# Tuning a minibinder against a cyanobacterial low-complexity protein

The starting design is a helical minibinder of 91 residues that lies across a surface of loops on its target, a low-complexity protein from Cyanophyceae.

Target sequence, possibly one domain of the protein: MKLTLFSVAILLTPMWFAASAQAYSPQDLEQLKQTRACPRCDLSDAPLNQLNLSGANLRGANLTRANLSQSNLTGADLSGANLDVADLRGANLTNATLTGVNLRTANLENADLTFAGFIAANLEGASLRGARLLVTNFRGAKFRLTTMPNGVVTPDRRYW

Starting design: SDFTWAEIMDRIVMSENPGEAAAKLSREQLERIRELLQKTLENLPGSIAFFERAAKRGMGGPDAQENLDFVKEYQVKAKAALEIVEALLAQ

Predicted starting complex, target first:
Amino acid sequence: MKLTLFSVAILLTPMWFAASAQAYSPQDLEQLKQTRACPRCDLSDAPLNQLNLSGANLRGANLTRANLSQSNLTGADLSGANLDVADLRGANLTNATLTGVNLRTANLENADLTFAGFIAANLEGASLRGARLLVTNFRGAKFRLTTMPNGVVTPDRRYW
Amino acid sequence: SDFTWAEIMDRIVMSENPGEAAAKLSREQLERIRELLQKTLENLPGSIAFFERAAKRGMGGPDAQENLDFVKEYQVKAKAALEIVEALLAQ
């Protein structure tokens, strides 16, 4: 049996593959924390829970599977961001802009969406259980298999 | 599960016929919706100002003006809905 380049590659690749495959950029996370400006950043899987991100510029950011639970996103710009499978439980999205956002399968349970704009957002499979939808703009948003604030899952693309 | 009060308010405010929608409510529901409309109308000017500033700063992408227009339209309709609800409660 040959002691192979494959064995050496396995020992040397964990950090490299993790950085290239799935983990957020530590530099991007630091940038966001310091400046609240991280447009088009790689924040996938990022631990953003309980952070103050009010007014943040997150336009087009990759937030796939990010943990944003209990975060303050008041007035944040998330337009075009990818929040697929993200955790937004209890997040404050008051006055946030989420135009064209991908929220497919995202968890928005108990989030505050008061005055938020979800124009053309994809909410397919998302949960809005207990969310506050006061004066929330859903024009053009997709509601398929979405859990509505009262807990009803609707097949309808519009309202429950 | 029942609709939340916010959902009930939105169905009246954004209805093509708010008077008909509100007339279907019980007195208890009308009283709760009046309180929510009053509080919402207290907060709406702040949200409008926020979106106006955001639009000037280029935030919100190509639809920034549409979000502002939505909140302004909601304000006009909410004022009208409050008048309807108050008239029904006065009966």
């Amino acid at each position: 049996m040959k002691l192979t380049l494959f064995s050496v590659a396995i020992l040397l690749t964990p950090m490299w593959f993790a950085a290239s495959a799935q983990a957020y950029s530590p530099q991007d996370l630091e940038q966001l924390k310091q400046t609240r400006a991280c447009p088009r950043c790689d924040l996938s899987d990022a631990p953003l829970n309980q952070l103050n991100l009010s007014g943040a510029n997150l336009r087009g950011a990759n937030l796939t599977r990010a943990n944003l639970s209990q975060s303050n996103l008041t007035g944040a710009d998330l337009s075009g961001a990818n929040l697929d499978v993200a955790d937004l439980r209890g997040a404050n999205l008051t006055n946030a802009t989420l135009t064209g956002v991908n929220l497919r399968t995202a968890n928005l349970e108990n989030a505050d969406l008061t005055f938020a704009g979800f124009i053309a957002a994809n909410l397919e499979g998302a949960s809005l259980r207990g969310a506050r939808l006061l004066v929330t703009n859903f024009r053009g948003a997709k509601f398929r298999l979405t859990t509505m604030p009262n807990g009803v899952v609707t097949p309808d693309r519009r309202y429950w | 599960s029942d609709f939340t009060w916010a959902e009930i308010m939105d169905r009246i405010v954004m209805s093509e016929n708010p008077g008909e929608a509100a007339a279907k409510l019980s007195r208890e529901q009308l009283e709760r919706i009046r309180e929510l409309l009053q509080k919402t109308l207290e907060n709406l000017p702040g949200s409008i100002a926020f979106f106006e500033r955001a639009a000037k700063r280029g935030m919100g992408g190509p639809d920034a003006q549409e979000n502002l227009d939505f909140v302004k339209e909601y304000q006009v309709k909410a004022k009208a809905a409050l008048e309807i609800v108050e008239a029904l409660l006065a009966q």

The binder's helix 1 rests against target Leu134 and Pro149. Helix 3 covers target Phe115, Asn95 and Gly75, while helix 4 runs from target Asp77 past Ile119 to Val135, Thr136 and Asn137. All structures and binding changes here are computed predictions, not laboratory observations.

## Helices 1 and 4 around target Val135

Trial 1 makes D10L, replacing binder Asp10, which only grazes target Leu133 and Val135. Would this variant bind better or worse than the start?

Result: Far worse, by prediction. The variant has no reliable docked position, so contacts cannot explain the loss. The acidic group may matter more than its light contact suggests.

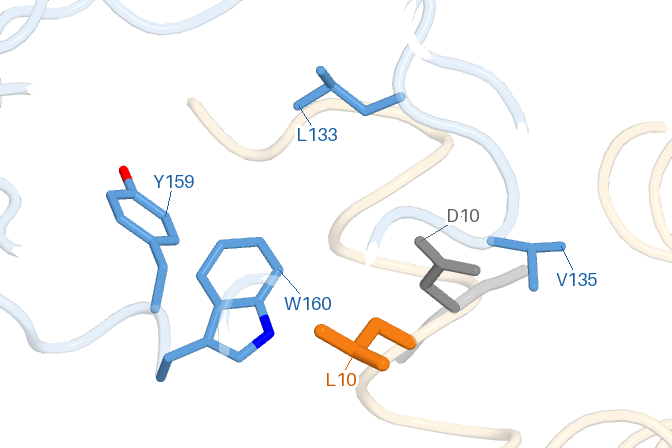
D10L near target Leu133 and Val135, with the old side chain in gray, the new one in orange and target residues in blue. Here and below, any dashes link polar atoms that lie close in one sampled model; only those that persist from model to model count as bonds in the text.

Trial 2 makes F70I in helix 4, where binder Phe70 lies against target Val135, Thr136 and Asn137. Does binding go down?

Result: Yes, predicted binding falls sharply, and the binder's placement is again uncertain. Isoleucine is hydrophobic too, but its shorter, branched shape probably cannot replace a broad ring. The start remains the best design so far.

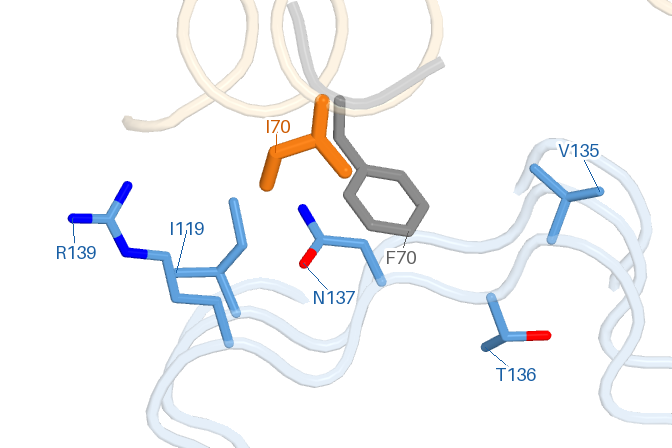
F70I, overlaid on the earlier design's pose, beside target Val135, Thr136 and Asn137.

## Helix 3 at target Phe115

Trial 3 makes N43R, where binder Asn43 sits against target Phe115. Does the edit cost any binding?

Result: No, it brings a large predicted gain and is carried forward. Arg43 still meets target Phe115, and its long side chain and flat, charged tip may suit an aromatic ring better. Elsewhere, binder Asp63 gains a salt bridge to target Arg59, while binder Glu66 loses one to target Arg139.

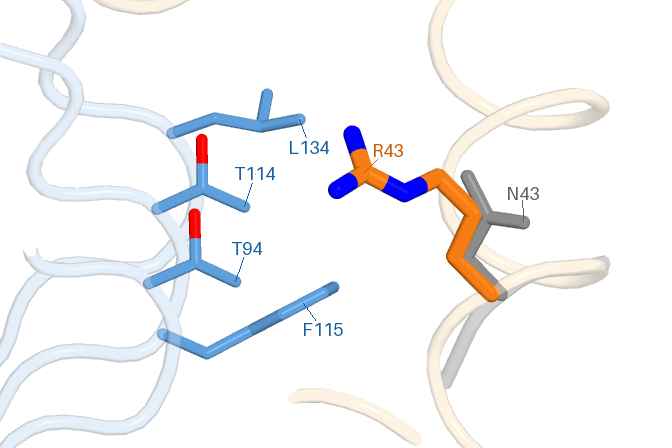
N43R beside target Thr114, Phe115 and Leu134.

## Helix 1 and the binder's loops

Trial 4 pairs A6E with M59P. Binder Ala6 rests on target Leu134, and binder Met59, in a loop, brushes target Arg59. What consequence does the pair have for binding?

Result: Predicted binding becomes stronger, and both edits are kept. Glu6 holds the Leu134 contact and adds a salt bridge to target Arg132. Pro59 still only brushes the target, while binder Phe3 now meets target Tyr159. The charge pair is a plausible cause, though proline could also help by stiffening the loop.

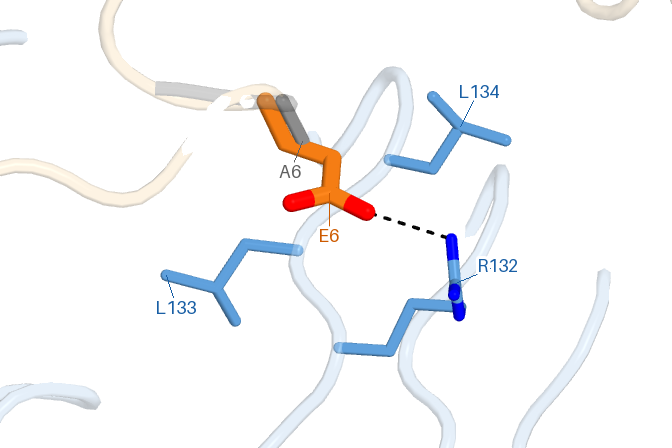
A6E beside target Arg132, Leu133 and Leu134.

Trial 5 combines D2K and R11L. Binder Asp2 hydrogen-bonds through its backbone to target Asn150, and binder Arg11 lightly touches target Tyr159. Would these edits hurt binding?

Result: Yes, they are predicted to hurt badly, leaving no dependable bound arrangement. Either the charge reversal or the loss of arginine could be responsible, and neither edit is kept.

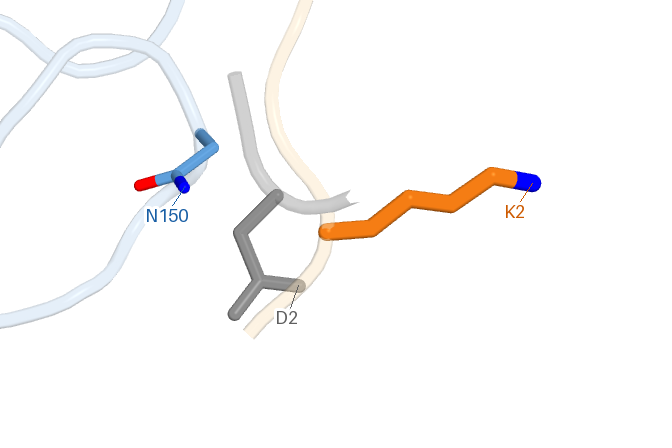
D2K near target Asn150, with the variant overlaid on the earlier design's pose.

Trial 6 makes D10E. In the best design so far, binder Asp10 skims target Leu133 and Trp160. Would a longer acid make binding worse or better?

Result: Neither, as modelled, so Asp10 stays. Glu10 makes only faint contact with target Trp160. Since glutamate is tolerated where leucine was not, this position seems to need charge or polarity more than an exact length.

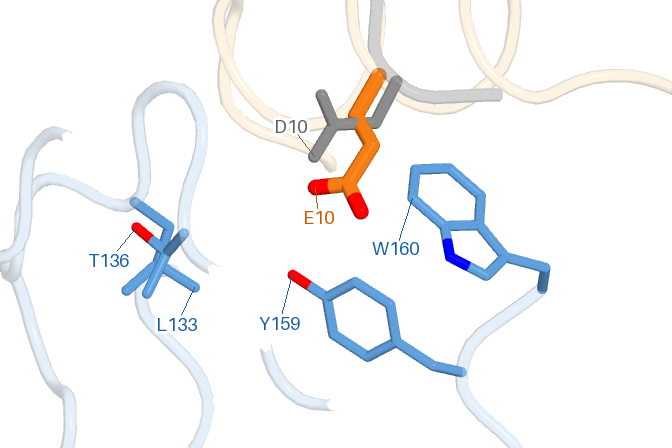
D10E among target Leu133, Thr136, Tyr159 and Trp160.

## Along helix 4

Trial 7 joins L44M and F70Q. Binder Leu44 leans on target Phe115, while binder Phe70 covers target Val135 through Asn137. Would this variant bind better or worse than the best design so far?

Result: Far worse in the prediction, and it is dropped. Met44 still reaches target Phe115, but Gln70 retains only target Asn137. Binder Phe3 also leaves target Tyr159, and binder Glu73 loses a salt bridge to target Arg139. Given F70I, the missing ring is the likelier cause, although Met44 may contribute.

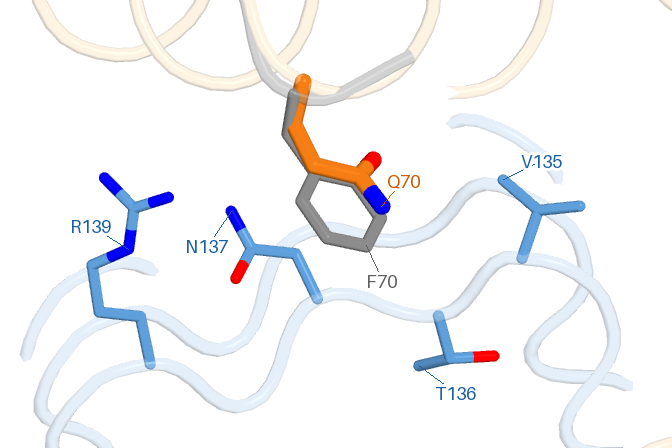
F70Q beside target Val135, Thr136 and Asn137.

Trial 8 makes G60Q and E66V. Binder Gly60 is just within reach of target Arg59 and Asp77, and binder Glu66 rests on target Ile119. Does binding go down?

Result: No, predicted binding stays level, and the edits are not adopted. Gln60 settles against target Asp77, Val66 keeps the Ile119 contact, and binder Pro59 sits more closely against target Arg59. The extra contact apparently adds little, unless the edits offset each other.

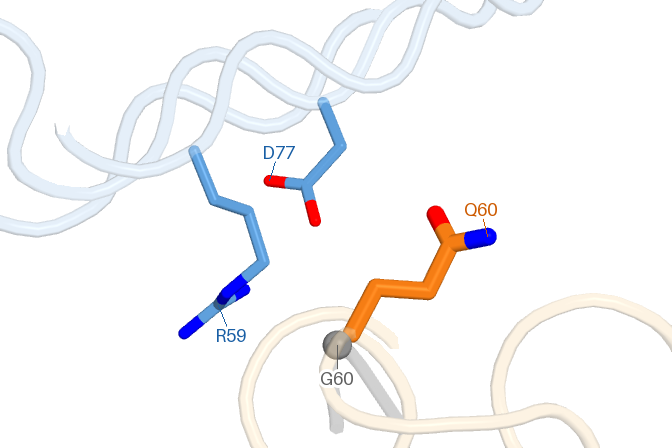
G60Q beside target Arg59 and Asp77.

Trial 9 combines I8L and E66D. Binder Ile8, in helix 1, has no consistent target contact, while binder Glu66 meets target Ile119. Is there a cost in binding?

Result: No cost is predicted, but no gain either, so neither edit stays. Leu8 remains off the interface, Asp66 scarcely reaches target Ile119 and Asn137, and binder Phe3 leaves target Tyr159. Close packing at position 66 appears dispensable.

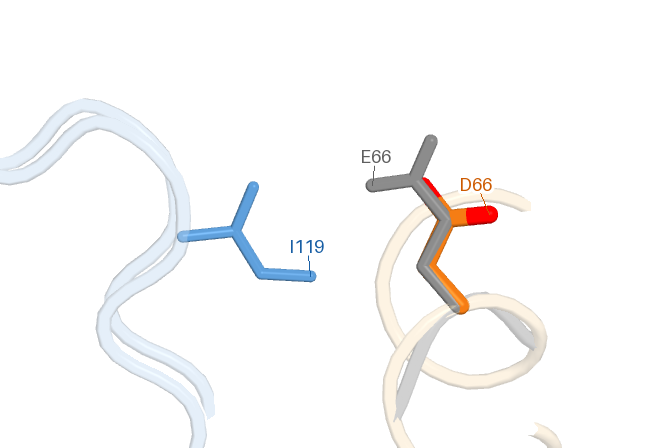
E66D beside target Ile119.

Trial 10 makes E7R and D63E. Binder Glu7 lies against target Tyr159 and Trp160, while binder Asp63 pairs with target Arg59 and touches target Thr99. What does this do to binding?

Result: Computed binding is essentially unchanged, and the pair is set aside. Arg7 keeps the Trp160 contact, and Glu63 preserves both of aspartate's interactions, probably because the charge is the same. Among other shifts, binder Asn67 trades its hydrogen bond to target Asn137 for one to Thr97, and binder Glu6 gains one to the backbone of target Leu133.

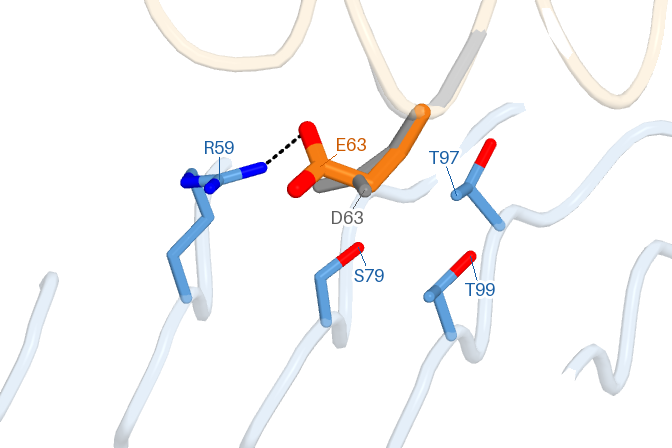
D63E among target Arg59, Ser79, Thr97 and Thr99.

## The amino-terminal region and helix 3

Trial 11 makes F3Y, adding a hydroxyl to the binder ring that rests on target Tyr159. Would that hurt binding?

Result: No real effect is expected, and Phe3 stays. Tyr3 makes the same contact, suggesting that either ring serves and the hydroxyl adds little.

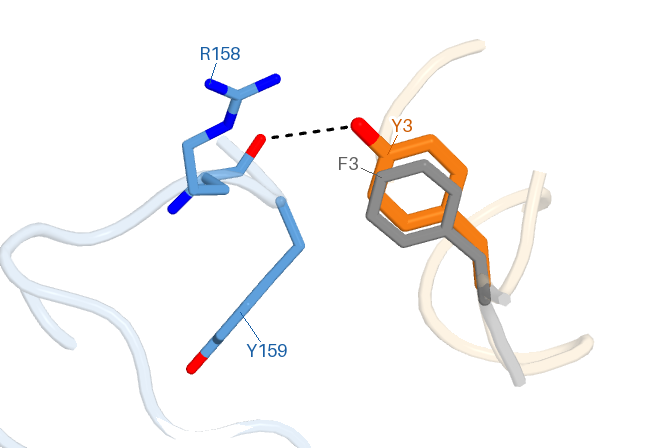
F3Y beside target Arg158 and Tyr159.

Trial 12 pairs R11V with T40D. Binder Arg11 grazes target Tyr159, and binder Thr40, in helix 3, sits against target Leu134. Would binding get worse or better?

Result: Much worse, by prediction, so both are discarded. Val11 has no stable contact, Asp40 leaves target Leu134 and only skims Val135, and binder Phe3 loses target Tyr159. An acid beside hydrophobic side chains may be costly because it must shed water. However, this is also the second large loss involving Arg11, so either edit could be responsible.

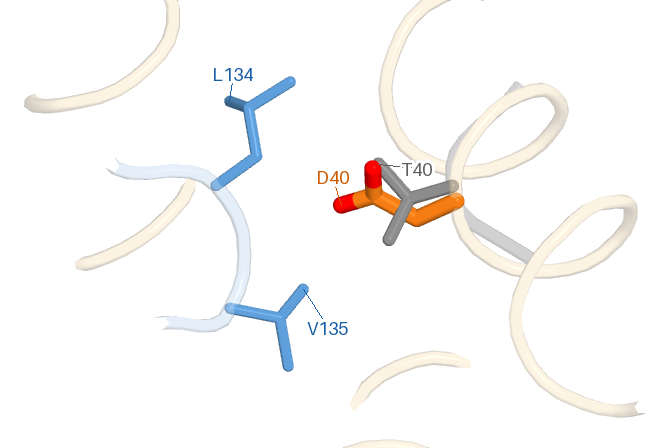
T40D beside target Leu134 and Val135.

Trial 13 makes E6H and F50Y. Binder Glu6 bridges to target Arg132 and touches Leu134, while binder Phe50 covers target Gly75 and Asn95. Would this variant bind better or worse than the best design so far?

Result: Worse, as modelled, and it is not kept. His6 touches the same target residues without the salt bridge. Tyr50 keeps its packing and adds a hydrogen bond to the backbone of target Gly75, while binder Phe3 and Glu73 lose their links to target Tyr159 and Arg139. Losing the acid at position 6 is an explanation consistent with trial 4, but tyrosine may carry its own cost.

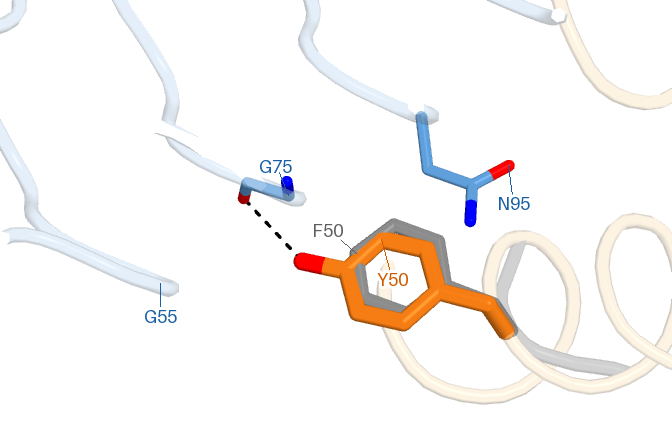
F50Y beside target Gly55, Gly75 and Asn95.

Trial 14 makes E7M, removing the charge from binder Glu7 where it meets target Tyr159 and Trp160. Does binding drop?

Result: No, it stays level in the prediction, and Glu7 remains. Met7 lies against target Pro149 and Trp160. Acidic, basic and nonpolar side chains all fare alike here, so charge seems unimportant.

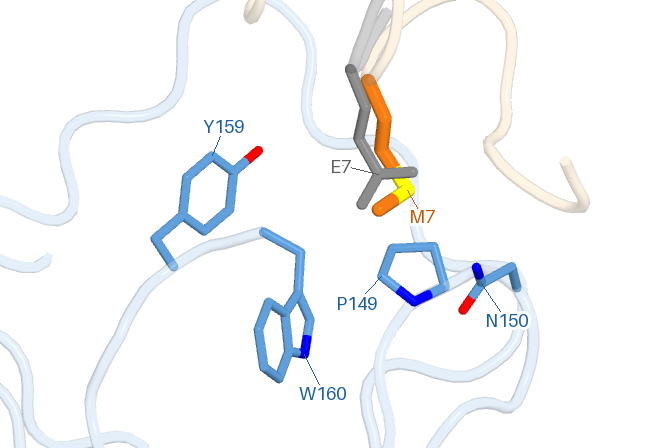
E7M among target Pro149, Asn150, Tyr159 and Trp160.

## Helices 3 and 4 and the loop between them

Trial 15 combines P59S and G60Y. Binder Pro59 and Gly60 both brush target Arg59, and Gly60 also skims target Asp77. What is the consequence for binding?

Result: Predicted binding becomes weaker, and both edits are dropped. Ser59 remains marginal, while Tyr60 presses against target Asp77 and Thr97, hydrogen-bonding to the latter. Other hydrogen bonds appear nearby, although binder Phe3 and Glu73 again lose their partners. These contacts do not readily explain the loss. Replacing proline and glycine together may disturb the turn into helix 4.

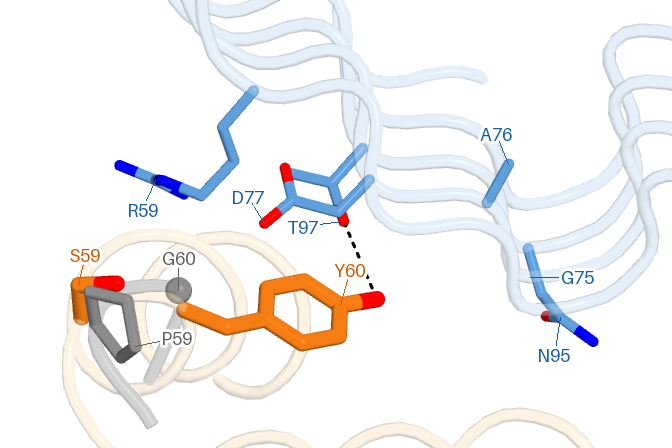
G60Y and P59S near target Arg59, Asp77 and Thr97.

Trial 16 makes K39E and V71L. Binder Lys39 has no lasting target contact, and binder Val71 just reaches target Val135. Do the edits cost any binding?

Result: No, they bring a predicted gain, and both are carried forward. Glu39 forms a salt bridge with target Arg132, and Leu71 reaches target Phe115. Binder Asn67 also gains a hydrogen bond to that phenylalanine's backbone and contact with target Gly117. Better charge matching and fuller hydrophobic packing are both plausible, and this trial cannot separate them.

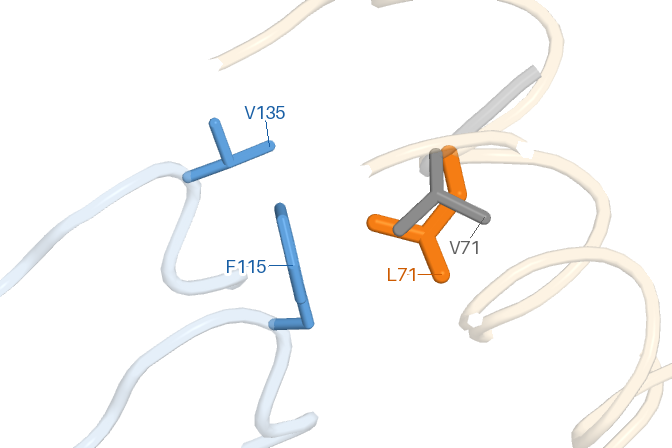
V71L beside target Phe115 and Val135.

Trial 17 pairs S47E with P59E. Binder Ser47 hydrogen-bonds to target Asn95 and sits against Phe115, while binder Pro59 lightly touches target Arg59. Would the pair hurt binding?

Result: Yes, a severe loss is predicted, with no trustworthy placement on the target. Glutamate may be too large and too charged for serine's spot. Proline was also removed in the weaker variant of trial 15, so its loss may contribute. Neither edit is kept.

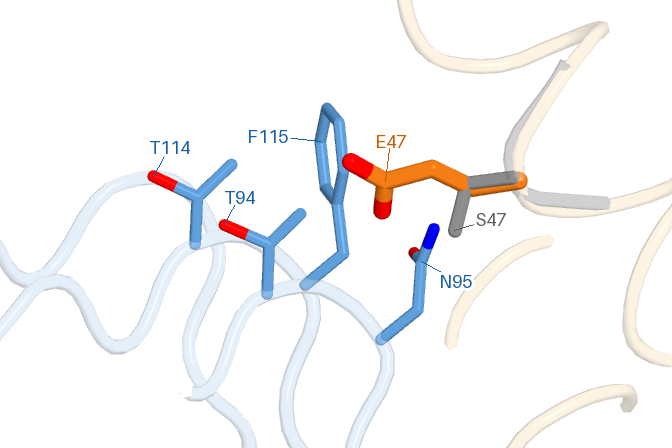
S47E, overlaid on the earlier design's pose, beside target Asn95 and Phe115.

## What this target wants from a binder

The best design overall comes from trial 16 and carries A6E, K39E, N43R, M59P and V71L. It is predicted to bind far better than the start, with a confidently modelled interface.

Final design: SDFTWEEIMDRIVMSENPGEAAAKLSREQLERIRELLQETLERLPGSIAFFERAAKRGPGGPDAQENLDFLKEYQVKAKAALEIVEALLAQ

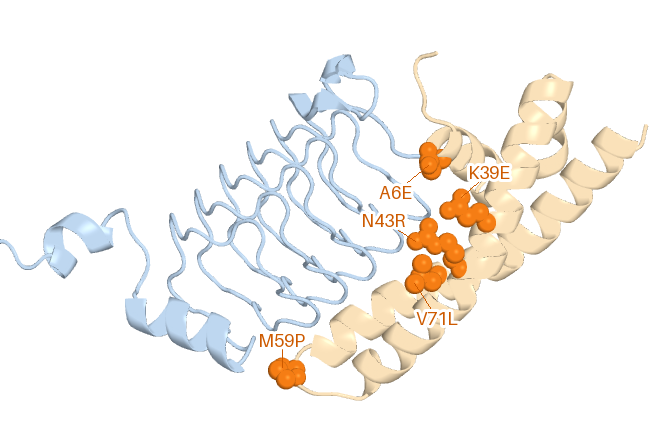
The whole final complex, with the target in pale blue, the binder in pale orange and side chains that differ from the start as orange spheres.

The predictions favor surrounding target Phe115 with binder Arg43, Leu44, Ser47 and Leu71. Arginine at 43 has the clearest support, as the only improvement made on its own. Nearby, binder Ser47 hydrogen-bonds to target Asn95, which binder Phe50 and Phe51 also cover. Over target Val135 through Asn137, the favored side chain is the broad ring of binder Phe70.

Around this center, the predictions favor acids facing the target's arginines: binder Glu6 and Glu39 for Arg132, and either acid at position 63 for Arg59. Binder position 10 also accepts either acid, while positions 7 and 66 tolerate varied chemistry.

The clearest things to avoid are leucine at binder position 10 and loss of the ring at 70. Paired edits also argue, less directly, against acids at 40 or 47, lysine at 2, and replacing Glu6, Arg11 or Pro59. A residue with little contact can still matter on this surface, and added hydrogen bonds do not guarantee stronger predicted binding.